Student: The target is a tRNA/rRNA methyltransferase SpoU type domain-containing protein, with this sequence: MNTDALDVRDVDDPDDPRLDDFRDLNSVDRRPDLPSGKGLVIAEGVLVVQRMLASRFRPHALLGTERRLAELRDDLAGVPVPYYRTSADVMARVVGFHLNRGVLAAARRVPEPGVAELLAGSRTVAVLEGVNDHENLGAIFRNAAGLGVDAVIFGSGCADPLYRRAVRVSMGHALLVPYARATDWPAELKTLKENGFRLLAMTPQGSACGLAEAMTAARGDRVAVLVGAEGPGLTPAALRLSDVRVRIPMSRGTDSLNVATAAALAFYERSRPVGVHRAAAGGGDGQSG

The starting minibinder is: SARTEYLRRTERRARFFAPFLLRLDMSGRERARRRRWFAAVLARLRRKIRRAEAEDRRRRRRR

Predicted starting complex, target first:
């Protein structure tokens, strides 16, 4: 492909309408990633832009400095999208604050798969109920990507994974890890069971099975790791539909773990090498990392 | 190497979305646009994978 055909367009005017999709990134009611507004997916920084370029989200515009363009040159080769090259000062006036990362990409949202479509190719999924904090959500996606979780399923009360802050905290993995939203919650958990998933519900209940024991017992199964809201945790209905209640053993009297941390510990325990679980696996598929 | 494994996982995830998004009821222009985008994504990822594999081979030979 002709890399000299990179579509670089110099922009000096912060009011240029070609920059409108990057305007006011932190505005409560005007930010480009607001679902009820423009509904854009915004990648911030070279690494997240690179992940967007490897995802289902085709950017229609980039905005950045010359330095970040140089870092992205190989990634943009053969990608017919304008890069609006400007100064850090102009970017700050467009976005409404000083943007240290120096580059943005904007893409439109695309249709999302249904739950059943995700389950067909999955052996480990995360199921979230009431996870309404974008930073926790981003961390869950980042850890899911790193610890071999195949997909994320949203129950009720969850934040938007495509909000700029969630995408940024996920390091762009929210753009890559498949996810779907349940259409009827918590009844959708029955769909997971019908597809052969064992539902492990994370809970601090004292009668719950320990995490290591629960994952050893589930070694050969398809597993859904259920995580609830900080504070109330999983609802009684979600717990009743689960196959196993699972706790992380903790020092007595400590505060509960952050929800993203609890999820990561569950993902890690699921992903552990077959060596400690060889007898339980019996030659069946182990968890792939 | 870890980079090669990451790139392969990324390519597999991209391939998951291609048949799903191309099945959706949409205009022929939008379907063509999505087909071109996925082809470009996969082509670029495969080039990165080949480069990473060659680098892995060079490192083994220098040992």
């Amino acid at each position: 492909m002709n890399t000299d055909a990179l579509d670089v367009r110099d922009v000096d005017d912060p009011d240029d309408p070609r920059l409108d999709d990057f305007r006011d990134l932190n505005s409560v009611d005007r930010r480009p990633d607001l679902p009820s507004g423009k509904g854009l997916v915004i990648a911030e920084g070279v690494l997240v832009v690179q992940r967007m370029l490897a995802s289902r989200f085709r950017p229609h515009a980039l905005l950045g400095t010359e330095r970040r363009l140089a870092e992205l040159r190989d990634d943009l080769a053969g990608v017919p999208v304008p890069y609006y090259r400007t100064s850090a000062d102009v970017m700050a006036r467009v976005v409404g604050f000083h943007l240290n990362r120096g580059v943005l990409a904007a893409a439109r949202r695309v249709p999302e798969p249904g739950v059943a479509e995700l389950l067909a190719g999955s052996r480990t999924v995360a199921v979230l109920e009431g996870v309404n904090d974008h930073e926790n959500l981003g961390a869950i996606f980042r850890n899911a990507a790193g610890l071999g979780v195949d997909a994320v399923i949203f129950g009720s009360g969850c934040a938007d994974p495509l909000y700029r802050r969630a995408v940024r905290v996920s390091m762009g993995h929210a753009l890559l890890v498949p996810y779907a939203r349940a259409t009827d919650w918590p009844a959708e958990l029955k769909t997971l069971k019908e597809n052969g998933f064992r539902l492990l519900a994370m809970t601090p209940q004292g009668s719950a099975c320990g995490l290591a024991e629960a994952m050893t017992a589930a070694r050969g199964d398809r597993v859904a790791v259920l995580v609830g809201a900080e504070g109330p945790g999983l609802t009684p209905a979600a717990l009743r539909l689960s196959d196993v209640r699972v706790r992380i053993p903790m020092s007595r009297g400590t505060d509960s773990l952050n929800v993203a941390t609890a999820a990561a510990l569950a993902f890690y325990e699921r992903s552990r090498p077959v060596g400690v679980h060889r007898a339980a696996a019996g030659g069946g598929d182990g968890q792939s990392g | 190497s870890a980079r090669t494994e990451y790139l392969r996982r990324t390519e597999r995830r991209a391939r998951f979305f291609a048949p799903f998004l191309l099945r959706l009821d949409m205009s022929g222009r939008e379907r063509a646009r999505r087909r071109r985008w996925f082809a470009a994504v996969l082509a670029r990822l495969r080039r990165k994978i080949r480069r990473a594999e060659a680098e892995d081979r060079r490192r083994r030979r220098r040992r």

All structures and effects on binding here are estimates from a structure prediction model, not measurements.

What does R44K do to the binder in the first round?

Tutor: The modelled interface probably deteriorates. Arg44, in the binder's second helix, hydrogen-bonds to the backbone of the target's Leu53, whereas lysine bonds to the backbone of the target's Asp75. The charge is kept, so arginine's reach may be what matters. The starting design remains the parent, the best so far, on which each replacement is made.

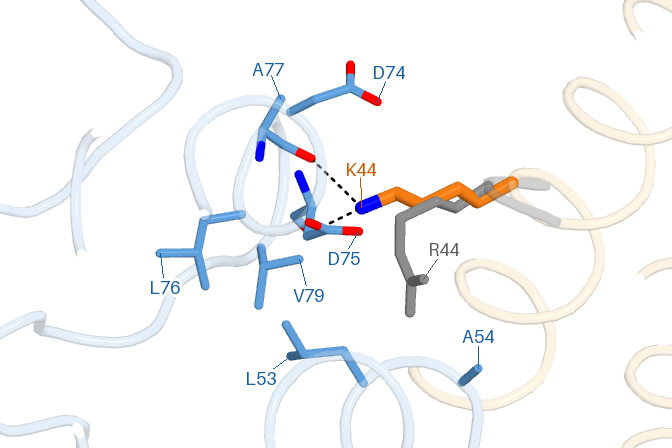
R44K near the target's Leu53 and Asp75, with the old side chain gray, the new one orange and target residues blue. The close-ups each come from a single predicted structure, whose polar contacts are dashed; the text counts only contacts that most of the models share.

Student: What about F16L, in the first helix?

Tutor: The modelled interface deteriorates. Phe16 lies against the target's Leu118 and Pro178, but leucine reaches only the proline, and the binder's Phe20 also loses touch with the target's Glu117. A broad ring seems to span this patch better, so Phe16 stays.

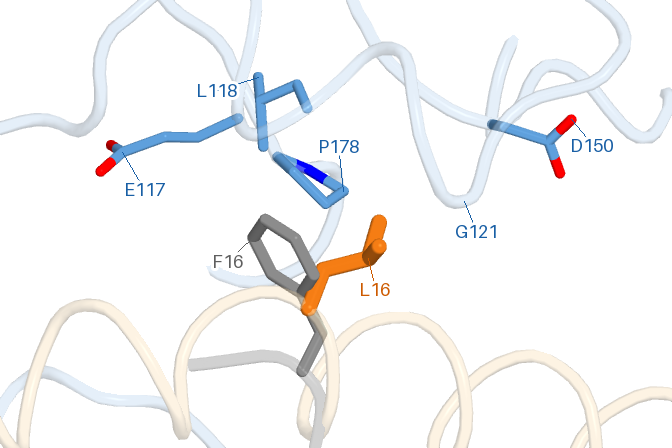
F16L with the target's Glu117, Leu118 and Pro178.

Student: And L21A, further along that helix?

Tutor: There is no real change in the modelled interface, and the parent stands. Alanine gives up leucine's packing against the target's Arg56 and Val110, while the binder's Thr10 picks up the target's Leu176. Either the lost packing matters little or the gain offsets it.

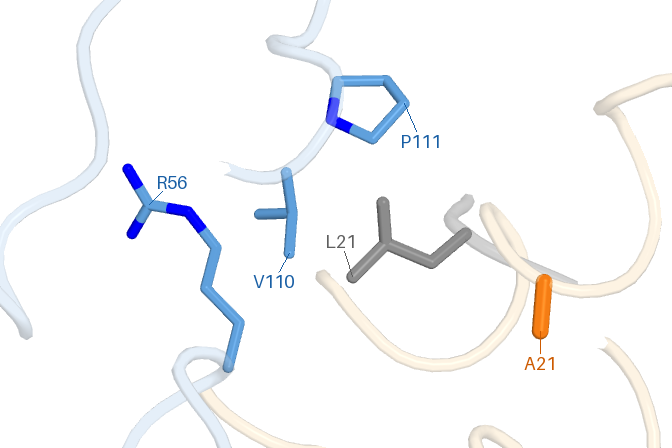
L21A beside the target's Arg56 and Val110.

Student: How does L45W fare in the second helix?

Tutor: It makes the modelled interface deteriorate and is dropped. Leu45 only grazes the target's Ala54. Tryptophan packs against that residue and the target's Leu176, and hydrogen-bonds to the Ala54 backbone. The binder's Arg9 also meets the target's Gly148. These added contacts leave the setback unexplained.

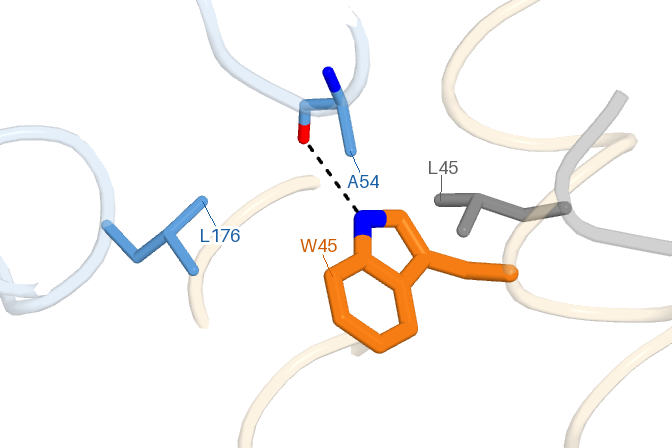
L45W with the target's Ala54 and Leu176.

Student: What happens with W37Q?

Tutor: The modelled interface deteriorates sharply. Trp37, in the second helix, nestles among the target's Leu53, Phe57, Arg58, Pro59 and Val79, and hydrogen-bonds to the backbone of its Ser55. With glutamine, the binder can no longer be placed reliably. That suggests an anchoring role for the large ring, which a smaller polar group cannot fill. Trp37 is kept.

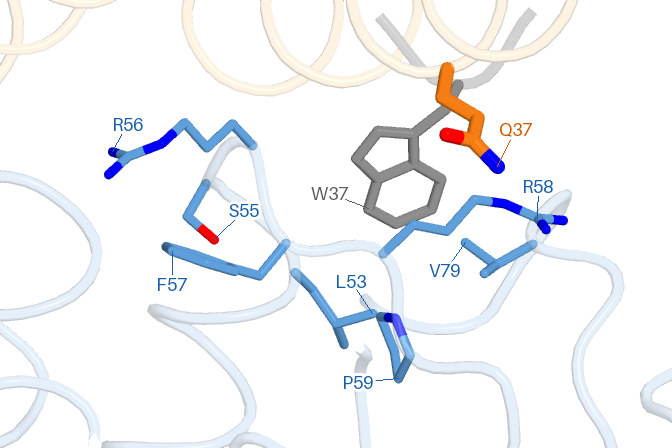
W37Q among the target's Leu53, Ser55, Phe57, Arg58, Pro59 and Val79.

Student: Does R47I make a difference?

Tutor: The modelled interface holds about level, so the parent is unchanged. Neither side chain at this second-helix position makes lasting contact with the target. The binder's Phe20 loses its contact with the target's Glu117 here too, which hints that this loss alone costs little.

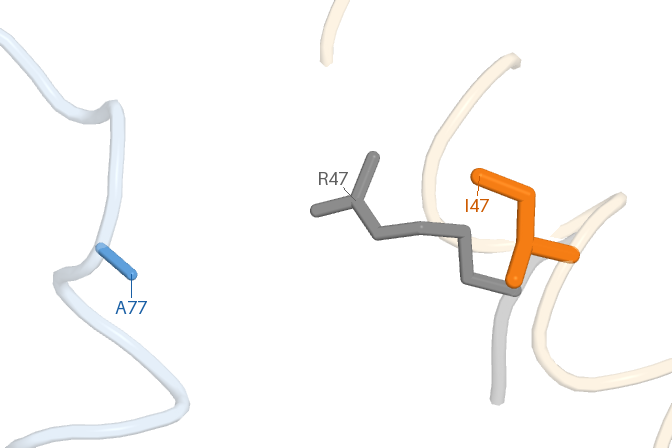
R47I near the target's Ala77.

Student: Next door, what does K48W do?

Tutor: With that replacement the modelled interface deteriorates. Lys48 forms a salt bridge with the target's Asp75, while tryptophan rests against the target's Ala54 instead. Packing on so small a residue apparently cannot repay the lost charge pair, and lysine stays.

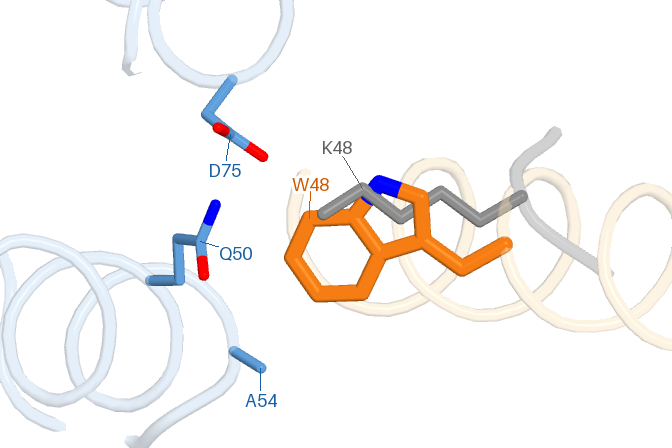
K48W with the target's Ala54 and Asp75.

Student: And R23K, at the end of the first helix?

Tutor: This round leaves the modelled interface much as it was, and it is not adopted. Arg23 pairs with the target's Glu117, whereas lysine finds no steady partner. That salt bridge looks dispensable, at least while the positive charge remains.

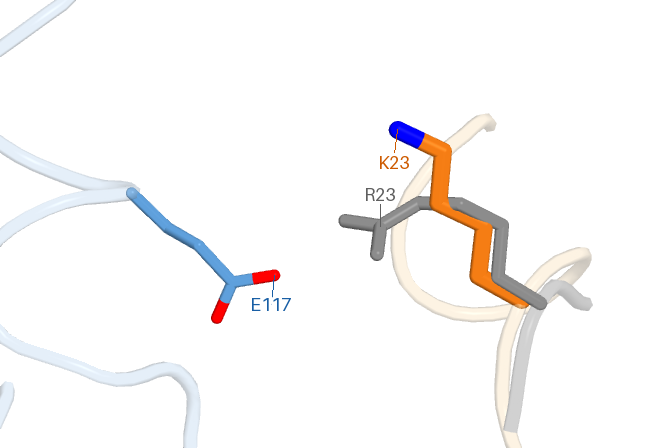
R23K beside the target's Glu117.

Student: What comes of L24G, in the loop between the helices?

Tutor: The modelled interface barely shifts, and the parent keeps its leucine. Glycine has no side chain to continue Leu24's contact with the target's Pro111, though the binder's Thr10 again gains the target's Leu176. The loop contact seems nonessential.

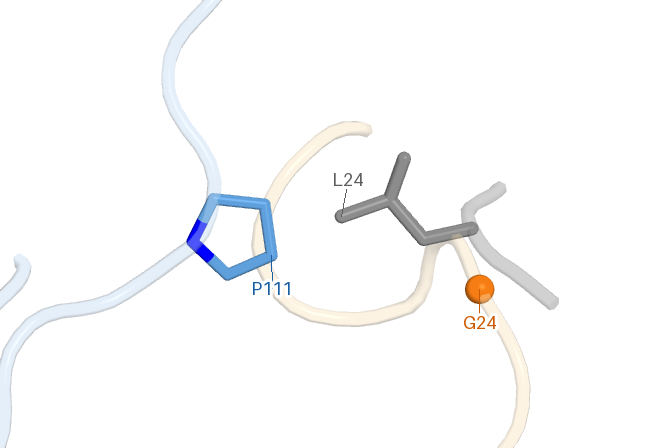
L24G next to the target's Pro111.

Student: How about L45K?

Tutor: The modelled interface deteriorates, so Leu45 stays. Lysine, like leucine, only brushes the target's Ala54. Elsewhere, the binder's Tyr6 loses its hydrogen bond to the target's Arg51, and the binder's Lys48 loses its salt bridge to the target's Asp75. Since both tryptophan and lysine fare badly, leucine may help position the binder's helices despite its slight contact.

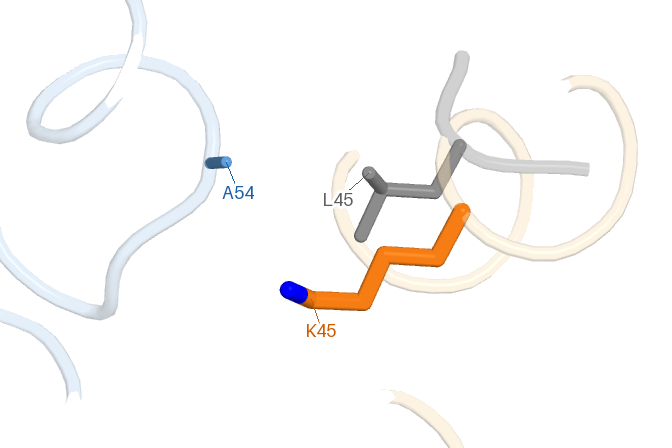
L45K near the target's Ala54.

Student: What is the effect of F17Y, in the first helix?

Tutor: The modelled interface is essentially unchanged, and the parent carries on. Both rings sit against the target's Arg56, Pro113 and Pro178. Tyrosine adds a hydrogen bond to Arg56 with no clear benefit, perhaps because water can already satisfy those polar groups.

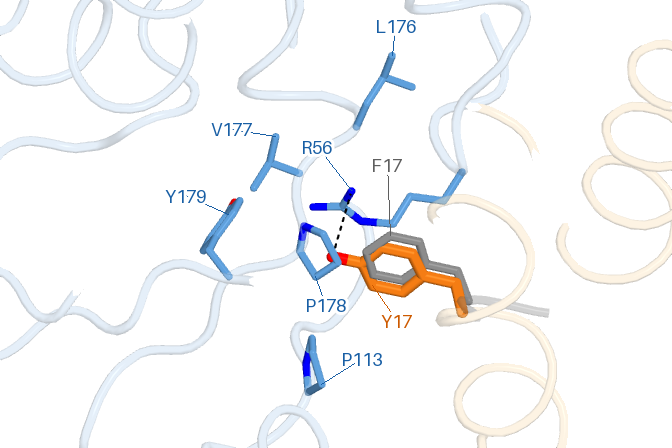
F17Y with the target's Arg56, Pro113 and Pro178.

Student: And V41A, in the second helix?

Tutor: Here the modelled interface deteriorates, and valine is retained. Both residues touch the target's Ala54. The binder's Phe38 gains the target's Ser55, while its Phe20 loses the target's Glu117. These shifts give no clear explanation, though valine may simply fill the space more snugly.

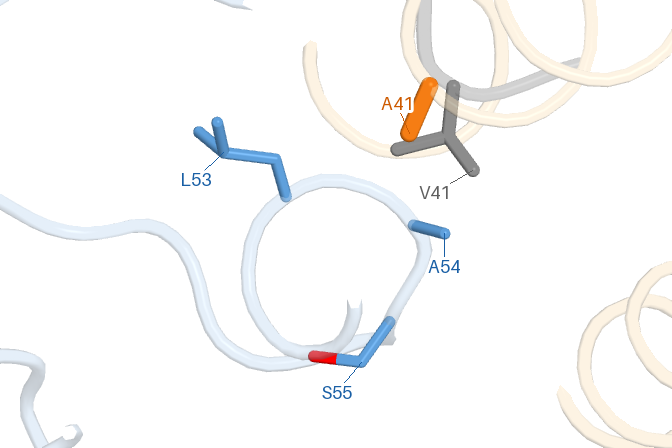
V41A beside the target's Ala54 and Ser55.

Student: What does F17S do?

Tutor: It causes the modelled interface to deteriorate. Serine loses the ring's packing against the target's Arg56, Pro113 and Pro178, and a new contact between the binder's Thr10 and the target's Leu176 does not make up for it. With tyrosine tolerated, the aromatic ring appears to be what counts. Phe17 stays.

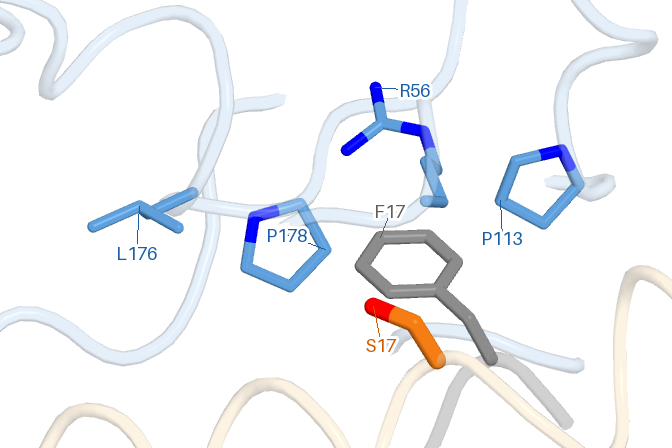
F17S with the target's Arg56, Pro113 and Pro178.

Student: How does R13W turn out, in the same helix?

Tutor: The modelled interface improves, and this design becomes the parent. Arg13 touches the target's Val177 and hydrogen-bonds to the backbone of its Val149. Tryptophan gives up that bond but spreads over the target's Ala145, His173, Leu176, Val177 and Pro178. This largely nonpolar patch plausibly suits a broad ring better than a charged chain. The binder's Tyr6 also gains a hydrogen bond to the target's His173.

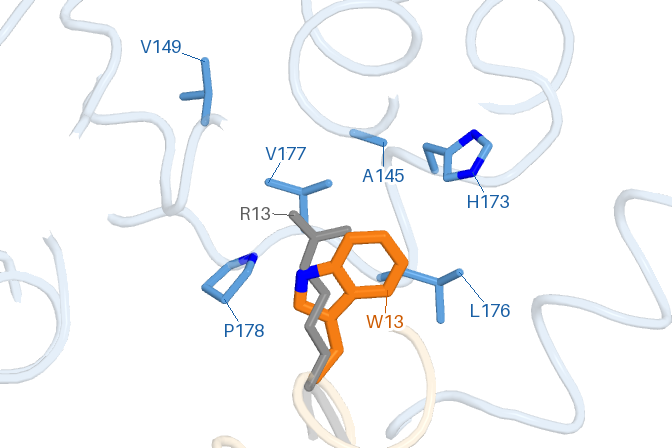
R13W among the target's Ala145, Val149, His173, Leu176, Val177 and Pro178.

Student: With Trp13 in place, what about Y6Q?

Tutor: Against the new parent, the modelled interface deteriorates. Tyr6, early in the first helix, hydrogen-bonds to the target's Arg51 and His173, which glutamine hardly reaches. The binder's Phe16 also loses the target's Pro113. Tyrosine's rigid ring probably holds its hydroxyl where a flexible amide does not settle, so it is kept.

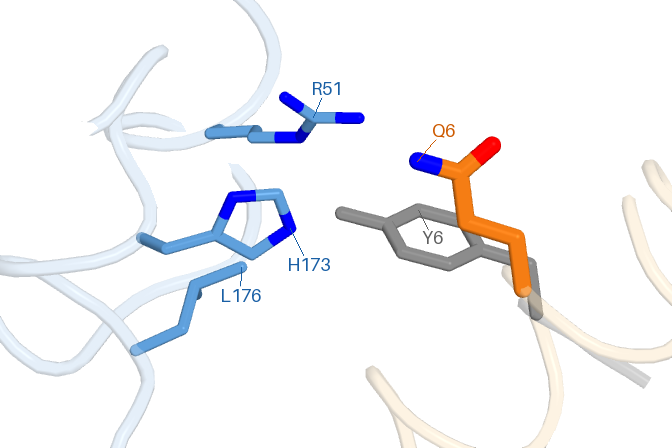
Y6Q with the target's Arg51 and His173.

Student: And D25N, in the binder's loop?

Tutor: That replacement improves the modelled interface and is carried forward. Neither aspartate nor asparagine has a steady contact with the target. Elsewhere, the binder's Arg9 gains packing on the target's Gly148 and a hydrogen bond to the backbone of its Val149. Meanwhile the binder's Trp13, Phe16 and Leu21 lose the target's His173, Pro178 and Arg56, respectively. Removing the charge may subtly reseat the helices, but the contacts do not establish why it helps.

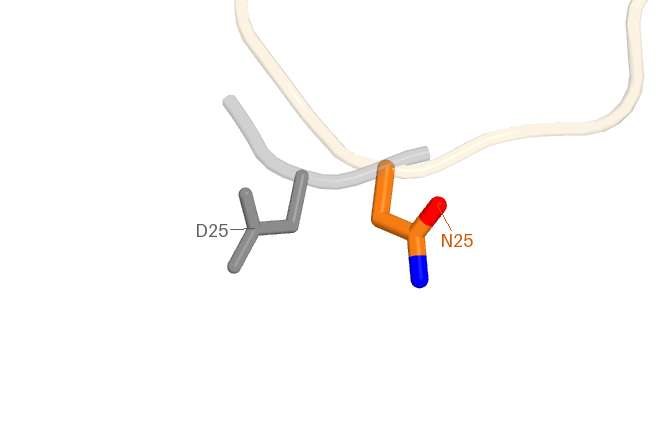
D25N, with no target residue close enough to be drawn.

Student: Which design comes out best overall?

Tutor: The one carrying R13W and D25N. Its modelled interface improves greatly on the starting design's and is predicted with confidence. Its sequence is: SARTEYLRRTERWARFFAPFLLRLNMSGRERARRRRWFAAVLARLRRKIRRAEAEDRRRRRRR

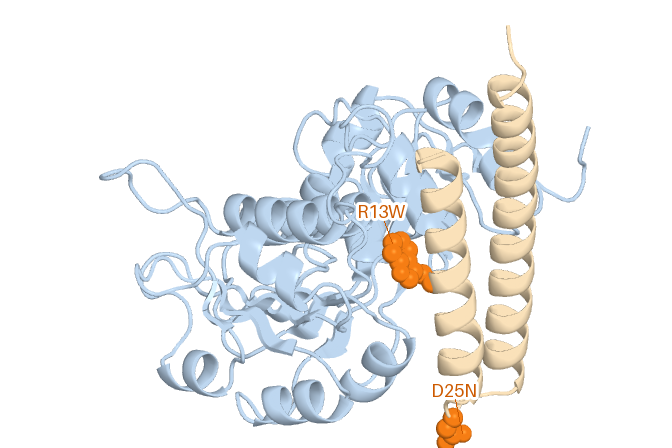
The final complex, with the target pale blue, the binder pale orange and the side chains that differ from the start as orange spheres.

Student: So what does this target want from a binder?

Tutor: The predictions favor aromatic rings on its nonpolar patches. On the binder's second helix, that means Trp37 against the target's Leu53, Phe57, Arg58 and Pro59. On the first helix, it means Trp13 over the target's Ala145 and Leu176 to Pro178, Phe16 by the target's Leu118, and phenylalanine or tyrosine at 17 against the target's Arg56, Pro113 and Pro178.

They also favor particular polar partners: the binder's Tyr6 for the target's His173, Lys48 for the target's Asp75 and, less certainly, Arg44 for the backbone of the target's Leu53. Near the target's Ala54, the binder does best with Val41 and Leu45, and its loop does better with neutral Asn25 than with aspartate.

Binder positions 21, 23, 24 and 47 tolerate the replacements tried. The predictions argue against shrinking the key rings or Val41, putting lysine at 45, or adding tryptophan at 45 or 48 merely to gain contact.